Mutating a nanobody against a DUF4325 protein

The target is a DUF4325 domain-containing protein from Gammaproteobacteria.

Target sequence: MNSHKTIPVTTEFHPRPKGRYAKDAPGCEKSSGEVFRKQCLVPALREFDSVLVDLTGYNRYGRSFLDEAFGGLISREHFTKAELDKKLTVKHDDVESFISIINERIISAEENRLKE

Starting nanobody, numbered sequentially rather than by an antibody scheme: QVQLQESGGGLVQPGGSLRLSCAASGLTIRDFEMGWFRQAPGKEREFVAMISRSGRSTDYADSVKGRFTISRDNGKNTVYLQMDSLKPEDTAVYYCAAKSGVSTKYRDPDTYWSWGQGTQVTVSS

This is the structural model for those sequences.
């Protein structure tokens, strides 16, 4: 099956994502990495063969947001790196370092998963 | 619905050339790393070539290096494999595939989420 979904983060989720957890501060119940993971990433990854997360349109993503959204796929939602390698693509047309951060957080979460 | 459609296969004599094309629909290939794999009868699917999203980075299996060239035309949503100096050992079904940009394991077919139906290349005198 060759199904595909693109998630334009700034229009489908939040124009200025920030925060790690929904309870971190007012607004984080709509903007945080936890909420993005639970509301957007996990449902898409379970339904589609391929998911492209397009971060373009906002240049101030925090490491805590990216770690909770993407590292959390492994640490919280129990995906494996092998599954994400097959299904998940991430892009930002303007800032490549966000992709590097996401890769780093996924690798770290996988290393921790394998120690268990 | 995503479709990758290979074309350009056929019968060719040793030393000959073929150019394979892989046209994509339902997918903008600019956003994906693309690869070519091949499978001979009774053998595992093996890595042939990879090209990065931008086209600036490529890699090849040792057995085809110097003879095959992968390229892409994002405007035509198409990937190509130019095959020169063909040998009988190159006989196989050739598959185009799309892969996640998160993984660096581009030689592993399990990292590719979409595949074409394949095109037969036969090198025989």
């Amino acid at each position: 099956m060759n199904s595909h979904k693109t998630i334009p983060v700034t229009t489908e989720f939040h124009p200025r994502p920030k925060g790690r957890y929904a309870k971190d501060a007012p607004g984080c119940e709509k903007s945080s990495g936890e909420v993005f993971r639970k509301q957007c990433l996990v449902p898409a990854l379970r339904e589609f063969d391929s998911v492209l997360v397009d971060l373009t349109g906002y240049n101030r993503y925090g490491r805590s947001f990216l770690d909770e959204a993407f590292g959390g796929l492994i640490s919280r939602e129990h995906f494996t790196k092998a599954e994400l390698d097959k299904k998940l693509t991430v892009k930002h047309d303007d800032v490549e370092s966000f992709i590097s951060i996401i890769n780093e957080r996924i690798i770290s979460a996988e290393e921790n998963r394998l120690k268990e | 619905q995503v479709q990758l459609q290979e074309s350009g296969g056929g019968l060719v004599q040793p030393g000959g050339s073929l150019r394979l094309s892989c046209a994509a629909s339902g997918l903008t290939i600019r956003d994906f790393e693309m690869g070519w794999f091949r499978q001979a009868p009774g053998k595992e699917r093996e890595f042939v070539a990879m090209i990065s999203r931008s086209g600036r980075s490529t890699d090849y299996a040792d057995s085809v290096k110097g003879r095959f060239t992968i390229s892409r035309d994002n405007g035509k949503n198409t990937v190509y494999l130019q095959m020169d100096s063909l040998k009988p050992e190159d006989t196989a079904v050739y598959y185009c595939a799309a892969k996640s940009g998160v993984s660096t394991k581009y030689r592993d077919p399990d990292t590719y989420w979409s595949w074409g139906q394949g095109t037969q290349v036969t090198v025989s005198s």

All structures and outcomes described here are computed predictions, not laboratory measurements.

1. What does S100F, in the binder's CDR3 loop, do? Result: computed binding goes down. In the starting design, S100 hydrogen-bonds to the backbone of target L88, whereas the mutant cannot be placed reliably on the target. Phenylalanine has no hydroxyl and is much larger, so it may not fit this close to the target strand. The starting design remains the parent.

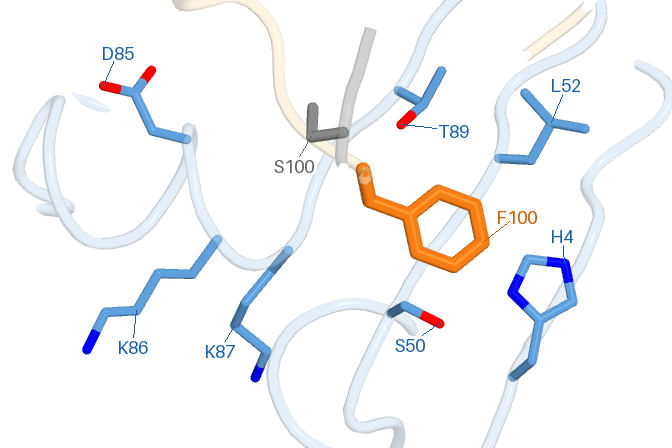
S100F near target D85, K86 and T89, with the old side chain gray, the new one orange and target residues blue. Throughout, dashed lines are the polar contacts of just the one model drawn; the text follows the consensus of the predictions, so the two can differ.

2. What about S100G, together with S54N in CDR2? Result: computed binding goes up. Binder position 54 has no lasting contact with either side chain. G100 gives up the serine's hydrogen bond and only grazes target D85, K86, L88 and T89, but its neighbor G101 gains a backbone-to-backbone hydrogen bond with target L88. Glycine plausibly lets the loop settle against the strand, although the two mutations are not tested separately. Both carry forward.

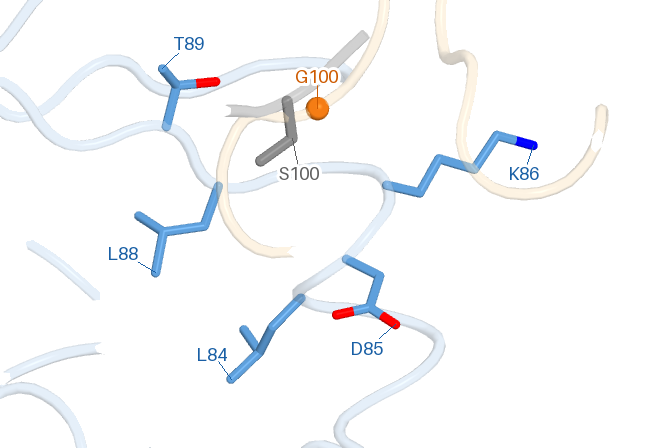
S100G beside target D85, K86, L88 and T89.

3. How does the new parent respond to F32I in CDR1, with G100M and Y112R in CDR3? Result: computed binding goes down sharply. The parent's F32 rests against target H4 and T89, while its G100 and Y112 both brush target K86. The mutant has no dependable binding position. Losing an aromatic ring, crowding position 100 or bringing arginine near a lysine could each contribute. The parent stays.

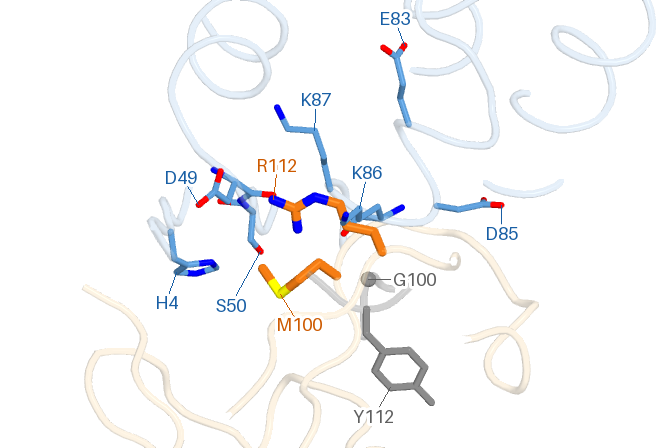
Y112R and G100M laid onto the parent's pose, with target residues including D49, D85 and K86.

4. What happens with R53G in CDR2 and S114K in CDR3? Result: computed binding goes far down. In the parent, R53 lightly touches target T89, V90 and K91, and S114 sits against target N2 and hydrogen-bonds to it. No convincing complex emerges for the mutant. Glycine removes the arginine's reach, and lysine may be too long to replace serine's bond, but either could be responsible. Neither is kept.

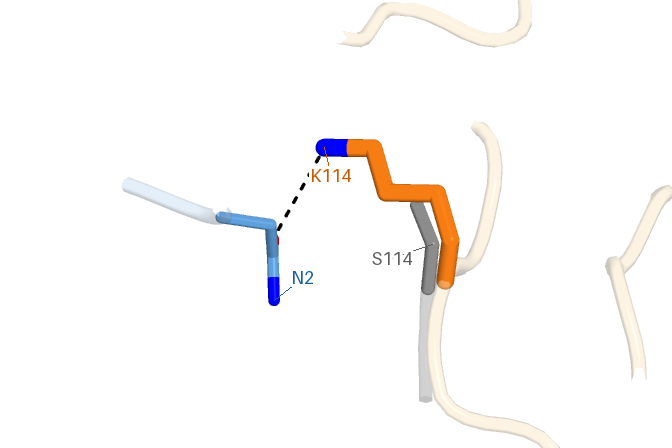
S114K next to target N2.

5. What does F32S do alone? Result: it sends computed binding steeply down. The binder's F32 ring lies against target H4 and T89, and with serine there the nanobody's placement becomes uncertain. This single mutation shows that the position matters, probably because a small polar side chain cannot cover the strand surface as a broad ring does. F32 stays.

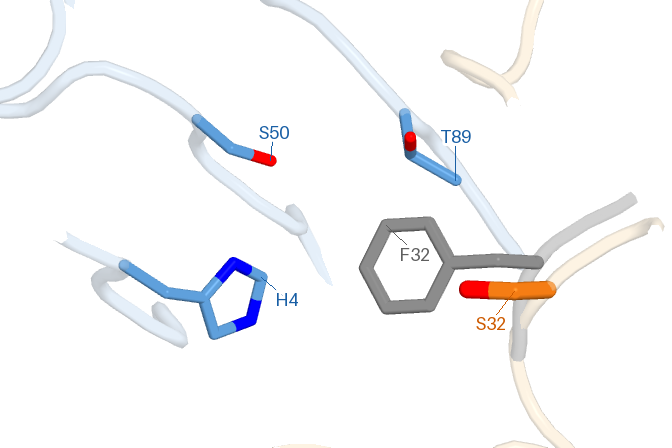
F32S with target H4, S50 and T89.

6. How does S103G, in CDR3, fare? Result: computed binding goes up. Binder S103 leans on target D85, whereas G103 only skims target N103. Nearby, binder G101 gains a backbone-to-backbone hydrogen bond with target D85, and binder V102 loses its contact with target L88. The flexibility of glycine seems to let this loop trade side-chain packing for backbone pairing. This mutant becomes the parent.

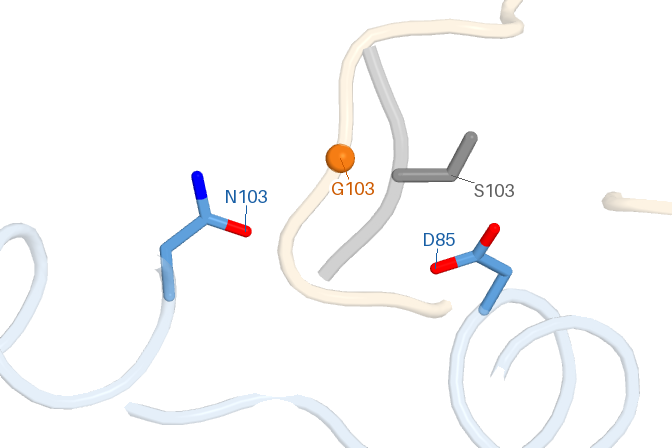
S103G with target D85 and N103.

7. What follows from two CDR3 mutations, V102I and T111L? Result: computed binding is essentially unchanged. Binder V102 contacts target N103; isoleucine instead meets target L84, D85 and I106, and its backbone bonds to those of D85 and L88. Binder L111 presses more closely than threonine on target D85 and K86, and binder G103 gains a backbone bond to D85. However, binder G101 loses its own bond to D85, and F32 loses contact with target T89. Gains and losses appear to cancel, and the parent is retained.

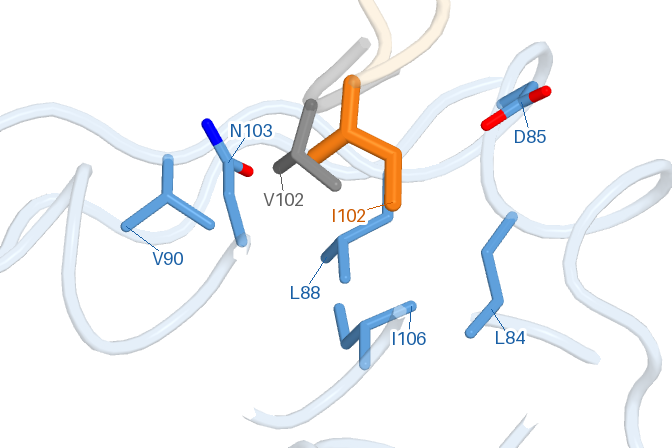
V102I among target L84, D85, L88, N103 and I106.

8. What if R30E in CDR1 comes with G103S and K105D in CDR3? Result: computed binding goes down by a wide margin. Binder position 30 has no persistent contact before or after, S103 returns to target D85, and position 105 loses its faint touch on D85. These small shifts do not explain so large a drop. Two positive-to-negative swaps might cause repulsion, especially near the acidic D85, but that is conjecture. The mutant is set aside.

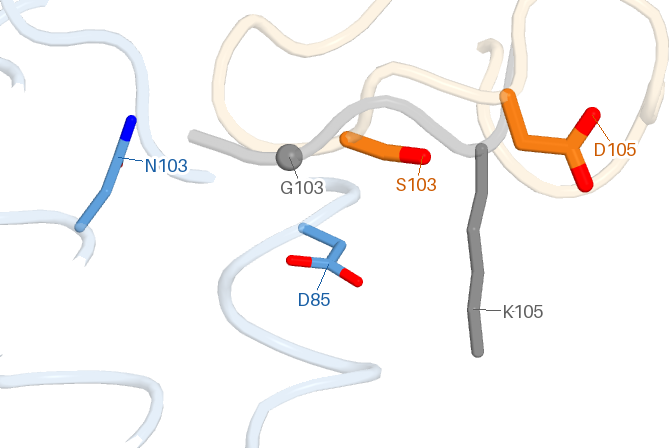
G103S and K105D with target D85 and N103.

9. How do D31E in CDR1 and G100S act together? Result: computed binding goes down heavily. The parent's D31 lies against target L52 and K91, forming a salt bridge with the lysine, and its G100 sits lightly by target L88. The mutant finds no well-defined position. Glutamate keeps the charge but may overreach, while serine restores a side chain where space seems scarce. Their effects cannot be separated, and the parent stands.

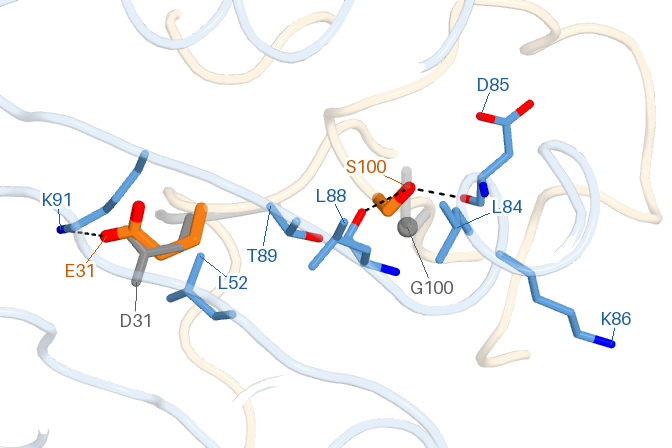
G100S and D31E with target residues including L52, L88, T89 and K91.

10. What comes of pairing F32L with T111H? Result: the pair takes computed binding far down. In the parent, F32 covers target H4 and T89, and T111 just reaches target D85 and K86. The mutant's arrangement is too uncertain to assign contacts. Leucine is hydrophobic but lacks a flat ring, so shape may matter at position 32, though the histidine could also contribute. Both are dropped.

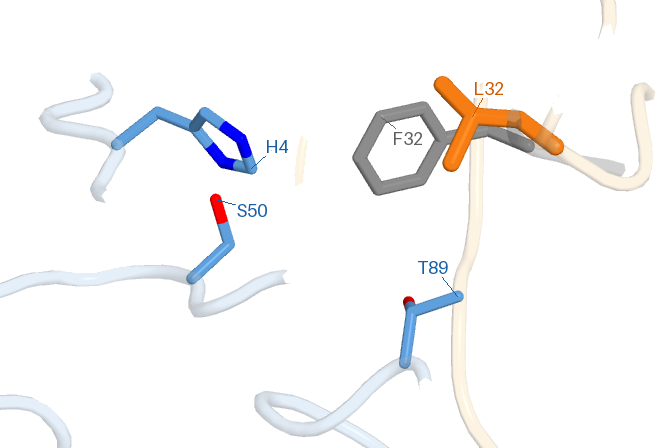
F32L beside target H4, S50 and T89.

11. What is the effect of L27I in CDR1, plus T104S and P109L in CDR3? Result: computed binding goes up. Binder I27 rests on target H4 just as leucine does, and positions 104 and 109 make no stable target contact in either design. The contacts do not account for the gain; a change in loop shape is one possibility. All three mutations enter the parent.

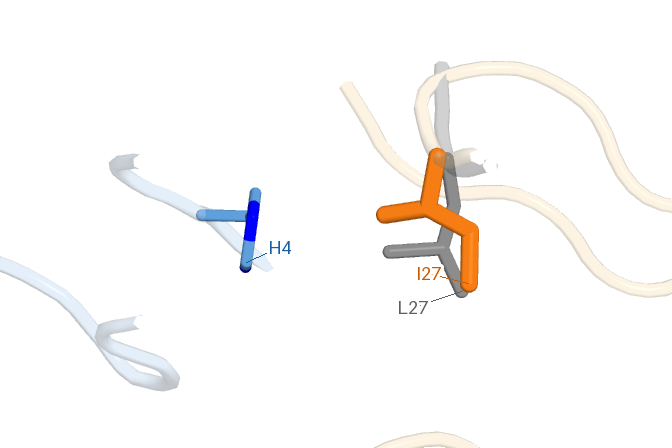
L27I next to target H4.

12. Where do D31N, F32R and G100F lead? Result: computed binding goes down greatly, and no trustworthy complex is predicted. The mutant removes the charge that pairs with target K91, replaces the ring lying on target H4 and T89, and adds bulk beside target L88. Any of these could hurt, in keeping with the earlier mutants at these positions. The parent is unchanged.

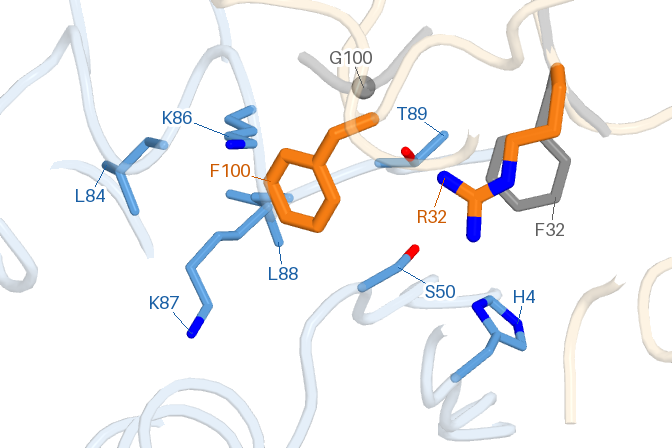
G100F and F32R laid onto the parent's pose, with target residues including H4, L88 and T89.

13. What do the adjacent CDR3 mutations G101N and V102F bring? Result: they move computed binding up. Binder G101 pairs with the backbones of target D85 and L88, whereas N101 hydrogen-bonds to the backbone of target V90. Binder V102 touches target V90, I99 and N103; phenylalanine keeps these and adds target L88 and I102. The ring probably fills a hydrophobic patch between strand and helix, though the credit belongs to the pair. Binder T111 loses contact with target D85. Both mutations are adopted.

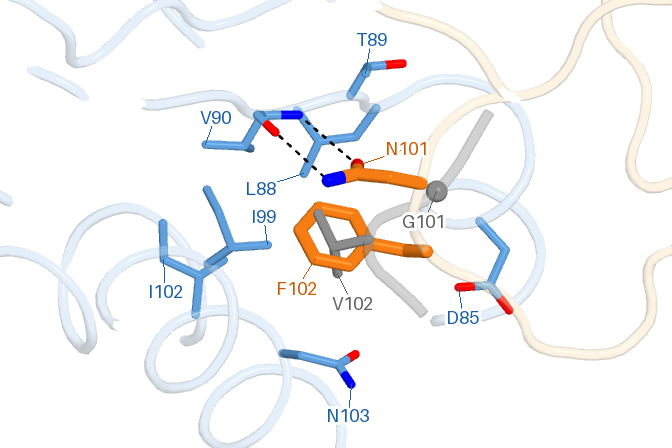
V102F and G101N with target L88, V90, I99, I102 and N103.

14. What does G103S do by itself in this parent? Result: computed binding stays about level. The backbone hydrogen bond from binder G103 to target D85 gives way to serine packing against the same residue, apparently an even exchange. The advantage of glycine in mutant 6 therefore seems to depend on the surrounding loop. The parent keeps G103.

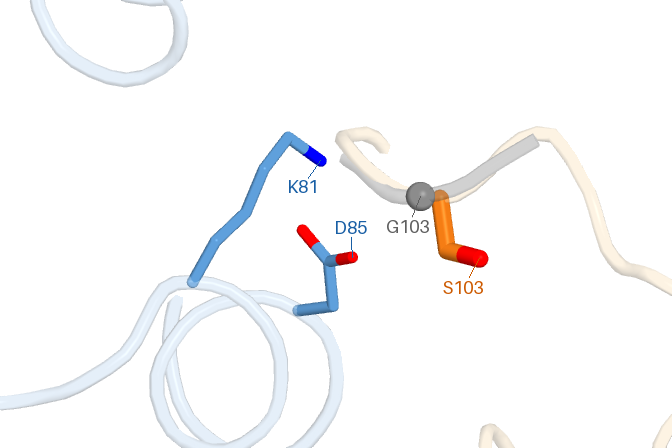
G103S near target K81 and D85.

15. How does the binder take F102S and Y112P, both in CDR3? Result: computed binding goes down drastically. The parent's F102 contacts target L88, V90, I99, I102 and N103, and its Y112 grazes target K86; the mutant has no reliable fit. Serine presumably leaves the hydrophobic patch uncovered, and proline may distort the loop. Neither carries forward.

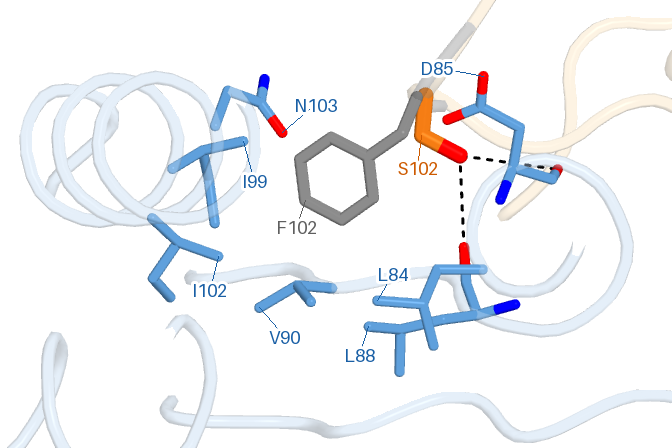
F102S among target L88, V90, I99, I102 and N103.

The best design is mutant 13, which carries L27I, S54N, S100G, G101N, V102F, S103G, T104S and P109L. Its computed binding is far above that of the start, and its interface is predicted with confidence.

Final sequence: QVQLQESGGGLVQPGGSLRLSCAASGITIRDFEMGWFRQAPGKEREFVAMISRNGRSTDYADSVKGRFTISRDNGKNTVYLQMDSLKPEDTAVYYCAAKGNFGSKYRDLDTYWSWGQGTQVTVSS

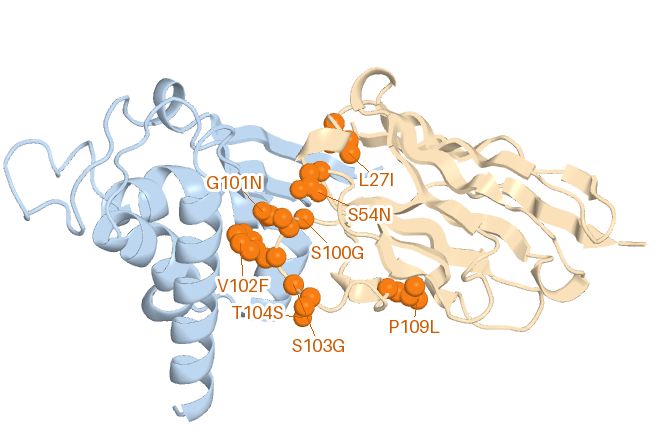
The whole final complex, with the target pale blue, the binder pale orange and side chains that differ from the start as orange spheres.

Against this target, the predictions favor a CDR3 that lies close to the target's L88–V90 strand. That means glycine at binder position 100 and a large hydrophobic ring at 102, reaching between the strand and the helix bearing target I99. Alongside, binder N101 and R53 hydrogen-bond to the backbone of target V90. In this loop, either glycine or serine serves at 103.

In CDR1, the predictions favor aromatic F32 over target H4 and T89, and the best design retains the short, acidic D31 beside target K91. Binder I27 also touches target H4, while binder V2, W113 and S114 hold target N2, and Q1 and Q3 meet target M1.

The clearest things to avoid are bulk at binder position 100 and loss of the ring at 32, each supported by a single mutation. Altering D31, stripping the side chain from 53, shrinking 102, replacing Y112, putting lysine at 114 and making 30 and 105 acidic all accompany large falls in computed binding, but these changes appear only in combinations, so their individual costs remain uncertain.